Q: The target is a DUF469 domain-containing protein from Piscirickettsiaceae: MATRSRRLRKKLYLDEFSVYGFEVKAQCSLKNGQSYDEFIDSFLDFIERRGLLFGGGGELDRFDGFIASQQRYGSPDEDDRQAVKEWLERHCTDCEISDLVNAYYG

The starting binder is a nanobody, numbered sequentially along its chain: QVQLQESGGGLVQPGGSLRLSCAASGSIESFSSVGWYRQPPGKQREWVATIFINGGPFYADSVKGRFAISRDNAKNTVYLQMNDLKPEDTAVYYCNAFERSRFSWGQGTQVTVSS

This is the structural model for those sequences.
């Protein structure tokens, strides 16, 4: 029975090269005249300081997307997920943070 | 500001397939991520899939195993291959490009899954 080579597993993000992340949805009531651009810049600064990336979209006071590691084969851990959840809960009135999920496969 | 144009939507029966395309007026390599969103009738827009410049794709749980996002940097085009379509996939699908506090959105393409 043929097994996938290490090169193929790495190219396909399989097995030891599996990557995880989590989904974020947020509806924010911005505080004290804070603009949406200022809020997003603050969020991205926080994400980047943890070695993470955000990819997604937003408009007005809402955004949704996915958080992953800055490292190609890295993943956020539960501490990262919890920190992002707590950050968003301080700045948003309604947010949903998924569990850590495989980035490529169900 | 890059311009995004979606195409490939249409009417399809449950179980069918469609391939959406998103053509960009400039280099998609200049964005940290590009992706797809959809807005079902009477609902808020929701994330579907994202592909990062330095990584592979990520998918919402509702589409994993059925949808595949890809990009062709030489053509500045992003694709969404949608298989095993369900009535719940009925929505306007939007292409998105993201780079540090800037979002670029296409106009949307309608996908209707109905028997």
């Amino acid at each position: 029975m043929a097994t996938r080579s290490r090169r193929l597993r790495k190219k396909l993000y399989l097995d030891e090269f599996s990557v995880y992340g989590f989904e974020v949805k947020a509806q924010c009531s911005l505080k004290n005249g804070q603009s949406y651009d200022e809020f997003i810049d603050s969020f991205l600064d926080f994400i980047e300081r943890r070695g993470l990336l955000f990819g997604g979209g937003g408009e007005l006071d809402r955004f949704d997307g996915f958080i992953a590691s800055q490292q190609r084969y890295g993943s956020p851990d539960e501490d990262d997920r919890q920190a992002v959840k707590e950050w968003l809960e301080r700045h948003c009135t309604d947010c949903e943070i998924s569990d850590l999920v495989n980035a490529y496969y169900g | 500001q890059v311009q995004l144009q979606e195409s490939g939507g249409g009417l399809v029966q449950p179980g069918g397939s469609l391939r959406l395309s998103c053509a960009a007026s400039g280099s998609i390599e200049s964005f940290s991520s590009v992706g797809w969103y959809r807005q079902p009738p009477g609902k808020q827009r929701e994330w579907v899939a994202t592909i990062f410049i330095n990584g592979g794709p990520f998918y919402a749980d509702s589409v994993k195993g059925r949808f595949a996002i890809s990009r062709d940097n030489a053509k500045n085009t992003v694709y969404l291959q949608m298989n095993d379509l369900k009535p719940e996939d009925t929505a306007v699908y939007y292409c998105n490009a993201f780079e540090r506090s800037r979002f670029s959105w296409g106009q949307g393409t309608q996908v209707t899954v109905s028997s």

Where do they meet?

A: All structures and outcomes here are predictions, not measurements, and real binding may differ. The target offers a glycine-rich strand, L53 to E59, flanked by an acidic helix and a hydrophobic patch around F66. The binder's Y37, F52, F98 and F103 cover the strand, its CDR3 reaches the helix, and its CDR2 lies over the patch and nearby loops. Each step is compared with the reference, the best design so far, and only improvements carry forward.

Q: Does T50L+F52L+F98Y improve or worsen binding?

A: It greatly worsens predicted binding. Binder T50 grazes target G55, F52 covers target L53 to G55, and F98 meets target L44 and F54. The variant cannot be placed reliably, so contacts don't reveal which swap is responsible.

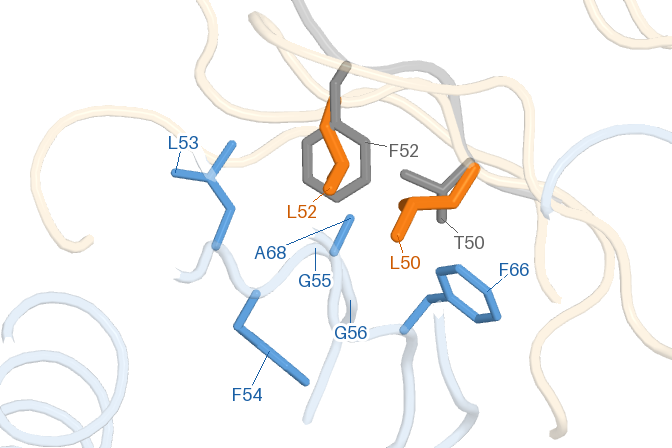
F52L and T50L overlaid on the earlier pose near target L53, F54 and G55, with old side chains gray, new ones orange and target residues blue. Here and below, any dashes link polar atoms that lie close in one sampled model; some don't hold up in repeat predictions, and the text doesn't count them.

Q: Does F98V give the target a stronger partner?

A: Yes, a much stronger one in the prediction, and it becomes the reference. In CDR3, V98 leaves target L44, keeps F54 and reaches G55. Binder S33 and Y37 gain hydrogen bonds to that strand's backbone, although R100 loses its salt bridge to target D45. A smaller side chain may let the binder settle against the flat strand.

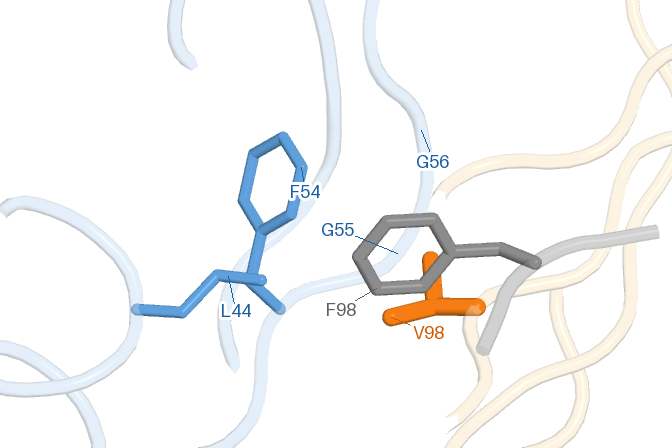
F98V beside target L44, F54 and G55.

Q: Does F58M make the association less stable?

A: Yes, it is expected to be far less stable. The CDR2 ring spans target V19, Y20, F66, A68 and A103. Methionine keeps F66 and A103 and adds Y104, but apparently covers the patch too narrowly, with little to compensate.

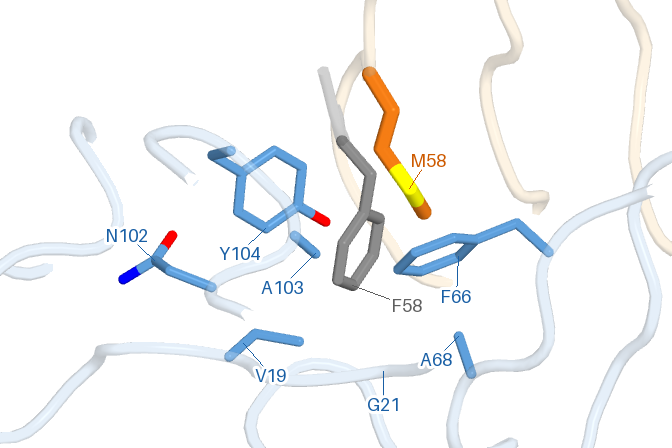
F58M among target V19, F66, A68 and A103.

Q: Can you tell me whether P57A improves or worsens binding?

A: Neither; it looks neutral in the model, so proline stays. P57 in CDR2 rests against target Y104, while alanine only brushes A103 and Y104, suggesting that proline's contact contributes little.

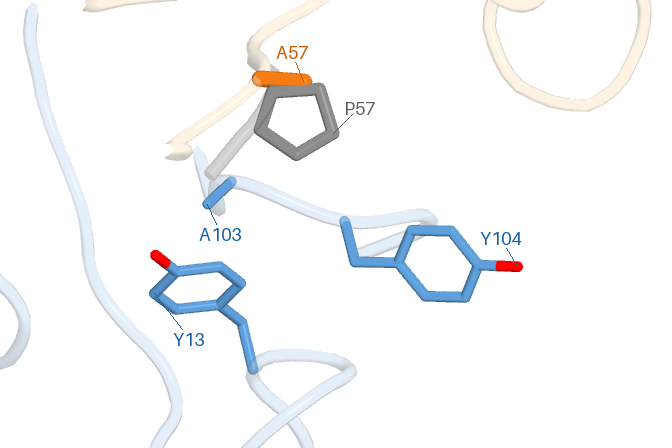
P57A near target A103 and Y104.

Q: Could you check whether S101R makes a stronger partner?

A: Yes, it is predicted to be stronger and is carried forward. Serine hydrogen-bonds to target D41. Arginine extends from CDR3 across target L44 and forms salt bridges with D41, D45 and E48. Its length and positive charge seem well suited to this acidic helix.

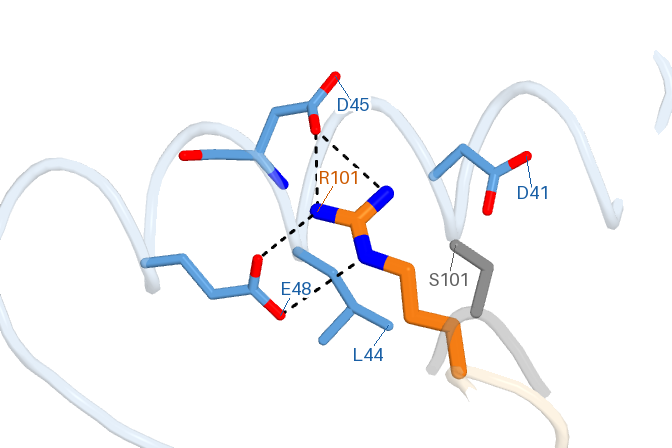
S101R facing target D41, L44, D45 and E48.

Q: Does S33I+F58I+Y59Q destabilize the association?

A: Yes, computed stability falls sharply. In the reference, binder S33 skims the target strand, F58 fills the hydrophobic patch, and Y59 grazes target V101 and A103. No dependable arrangement emerges for the variant. Losing the ring may matter, as with F58M, but no swap is isolated.

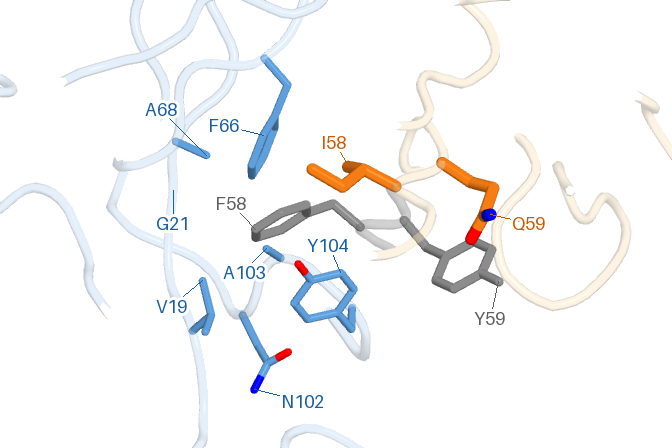
F58I and Y59Q near target V19, F66 and A103.

Q: Is binding better or worse with S33Y+F58I+R101K?

A: Far worse, the model predicts. These swaps alter contacts with the target's strand, patch and helix together, and the resulting placement is uncertain. F58I is shared with the previous step, which makes it a suspect without proving the case.

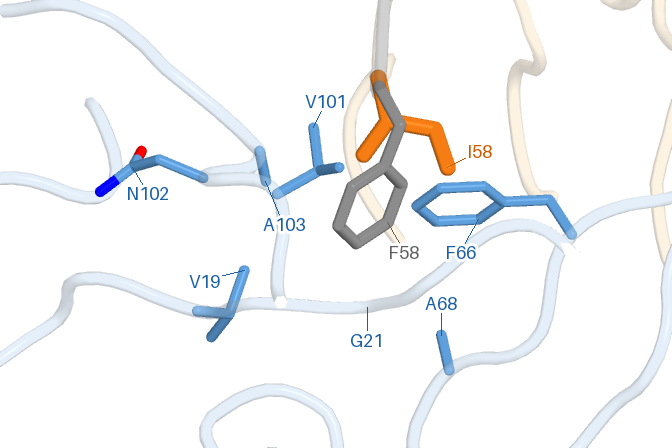
F58I overlaid on the earlier pose near target V19, F66 and A68.

Q: Does F103W give the target a stronger partner?

A: No, a predicted equivalent, so F103 stays. This CDR3 ring lies against target I40, F54, G56 and G57. Tryptophan keeps those, reaches Y36 and F63, and hydrogen-bonds to Y36 and the G58 backbone. There seems to be room for it, but the added contacts bring no clear benefit.

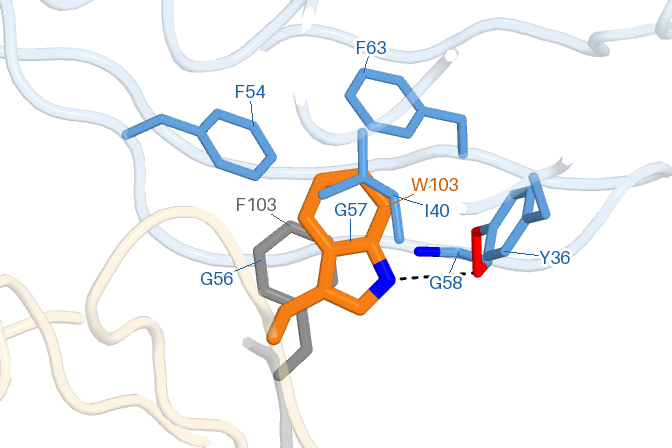
F103W among target Y36, I40, F54 and F63.

Q: Does F58Q make the complex less stable?

A: Yes, modelled stability drops. Glutamine touches target F66 and hydrogen-bonds to the A103 backbone, but gives up V19, Y20 and A68. That neutral polar contact probably cannot repay the lost hydrophobic coverage.

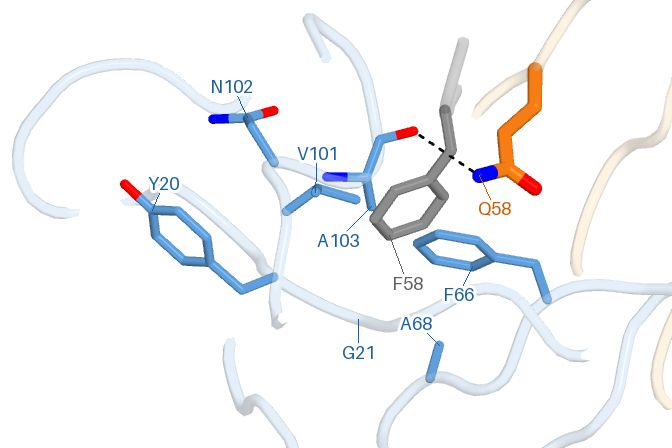
F58Q beside target Y20, F66, A68 and A103.

Q: Does F52Y+G55L+P57K improve or worsen binding?

A: It worsens predicted binding. In CDR2, Y52 trades packing against target F66 for a hydrogen bond to its backbone, L55 makes only glancing contact, and K57 bonds through its own backbone to target Y104. Meanwhile binder F58 loses target V19, and binder W47 loses target E23. The loop may shift at its neighbours' expense.

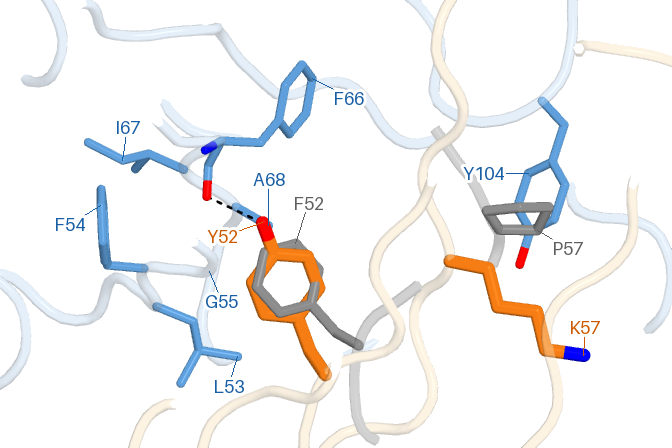
F52Y and P57K near target L53, F66 and Y104.

Q: Would S32T+G56N+P57I make a stronger partner than the reference?

A: Yes, the model expects a stronger one, and all three swaps are kept. T32 in CDR1 meets target L53, where serine had no lasting contact. N56 hydrogen-bonds to target Y105 and the R72 backbone. I57 pairs backbone to backbone with target Y104 and leans on Y105. A loosely engaged stretch of CDR2 now seems anchored, though no single swap can take the credit.

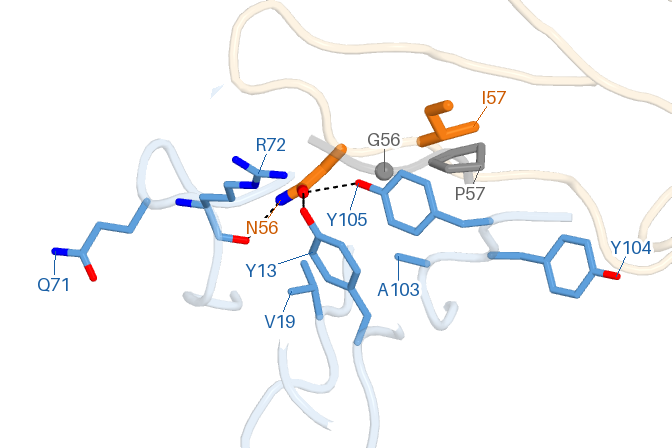
G56N and P57I beside target R72, Y104 and Y105.

Q: Does Y59K+N96M+R100T make the association less stable?

A: No, predicted stability is about the same, and the reference stands. K59 touches target Y104 as tyrosine did. M96 loses a hydrogen bond to the target G56 backbone but lies along G56 and G57. Neither residue at binder position 100 holds a steady contact.

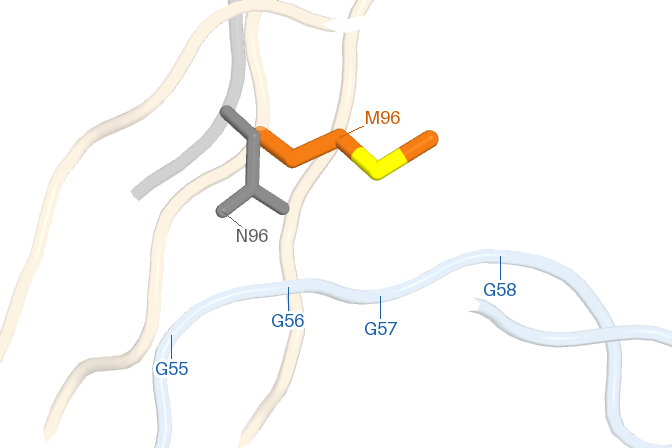
N96M over target G55 to G58.

Q: Can you tell me whether F58R+V98T+E99H improves or worsens binding?

A: It improves predicted binding and becomes the reference. R58 keeps target F66 and A103, hydrogen-bonds to the A103 backbone and forms a salt bridge with E23. That charge pairing, unavailable to methionine or glutamine, may compensate for the lost ring. T98 stays small and touches lightly, while position 99 remains out of steady contact. Arginine is a plausible contributor, but the swaps arrive together.

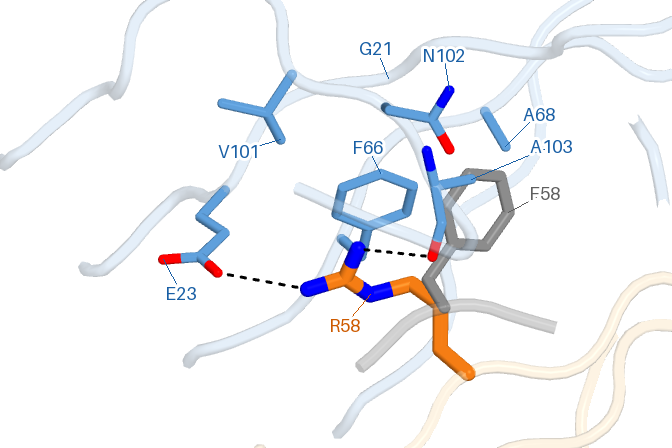
F58R among target E23, F66 and A103.

Q: Does G55K give the target a stronger partner?

A: No, an equivalent one by prediction, so glycine stays. Binder G55 only skims target Y104. Lysine lies against target R72, where repulsion between positive charges may offset the added contact.

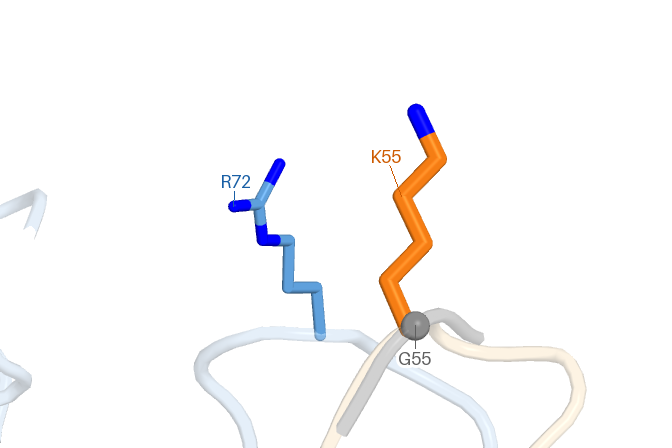
G55K next to target R72.

Q: Is the association less stable with N54L+I57F+R102K?

A: Yes, far less stable in the model. L54 loses asparagine's hydrogen bond to the target S69 backbone. F57 touches target Y104 but no longer hydrogen-bonds to it, and K102 gives up arginine's salt bridge with target D37. The new packing apparently cannot replace these polar links, though their separate costs are unknown.

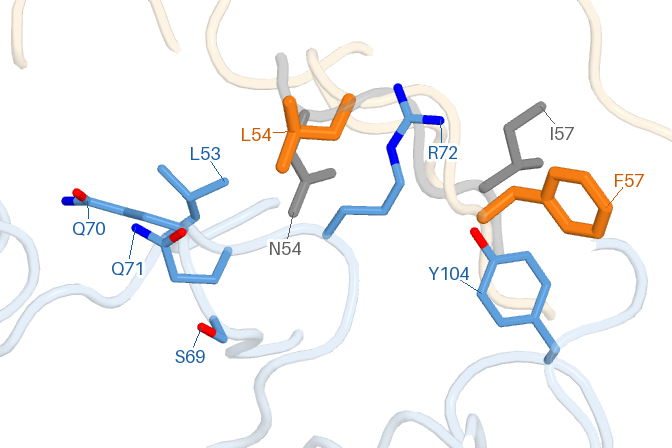
N54L and I57F near target S69, R72 and Y104.

Q: Does N54Y+I57M+F103L help or hurt binding?

A: It is predicted to hurt greatly. Y54 finds other hydrogen bonds in the target's loops, but M57 loses the bond to target Y104. F103 spans target Y36, I40, F54, G57, G58 and F63, whereas leucine retains just I40. Binder S33 and Y37 also lose existing hydrogen bonds. An underfilled groove between helix and strand is a likely part of the explanation.

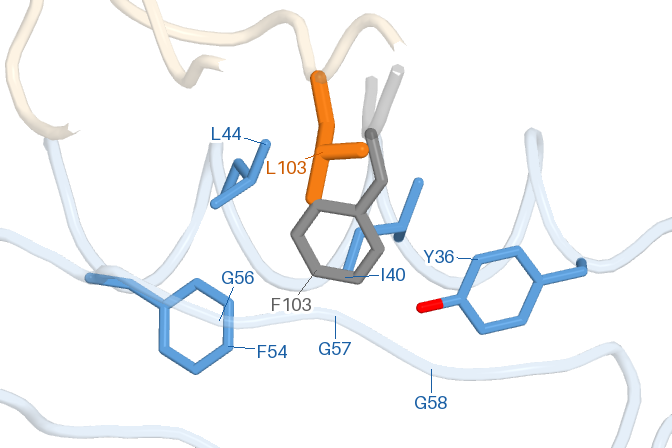
F103L among target Y36, I40, F54 and G57.

Q: Could you check whether H99K makes a stronger partner?

A: No, it is predicted to be weaker. Neither CDR3 residue touches the target steadily. Binder F103 exchanges target Y36 for L44, hinting at a change in loop shape, but direct contacts don't explain the loss.

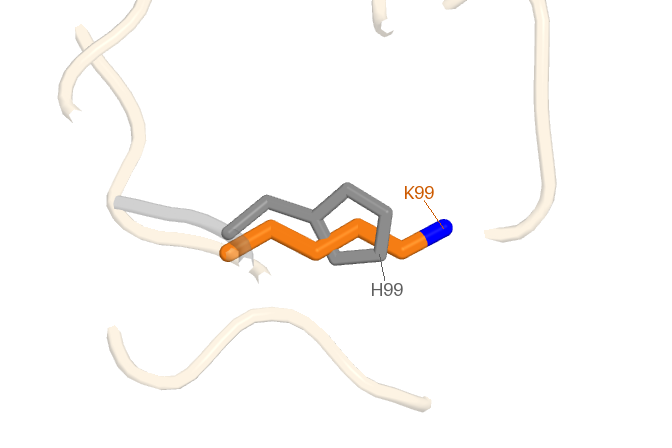
H99K, with no target residue close enough to be drawn.

Q: Which design is best overall?

A: The one carrying S32T+G56N+P57I+F58R+F98T+E99H+S101R. It is predicted to bind far better than the start, with a confidently modelled interface: QVQLQESGGGLVQPGGSLRLSCAASGSIESFTSVGWYRQPPGKQREWVATIFINGNIRYADSVKGRFAISRDNAKNTVYLQMNDLKPEDTAVYYCNATHRRRFSWGQGTQVTVSS

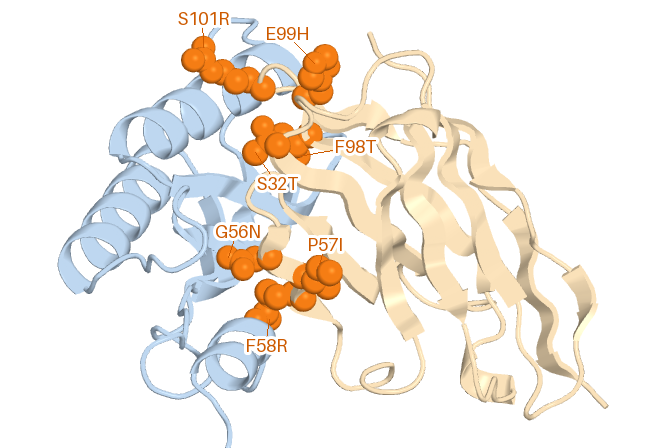
The final complex, with the target pale blue, the binder pale orange and side chains that differ from the start as orange spheres.

Q: What does this target want from a binder?

A: Along the target's glycine-rich strand, the predictions favor a small residue at binder position 98, backbone hydrogen bonds from S33 and Y37, and retaining F52 and an aromatic ring at 103. Facing the acidic helix, they favor arginine at binder position 101, with R102 kept beside it. In CDR2, they favor N54, N56 and the backbone of 57 hydrogen-bonding to the target's loops. Binder position 58 does best with phenylalanine covering the patch or, alongside T98 and H99, arginine reaching target E23.

They disfavor a bulky ring at binder position 98, methionine or glutamine at 58, and lysine at 99. From combined swaps only, they also warn against isoleucine at 58, leucine at 103, and replacing N54 and I57 together. Added contacts alone do not guarantee better predicted binding.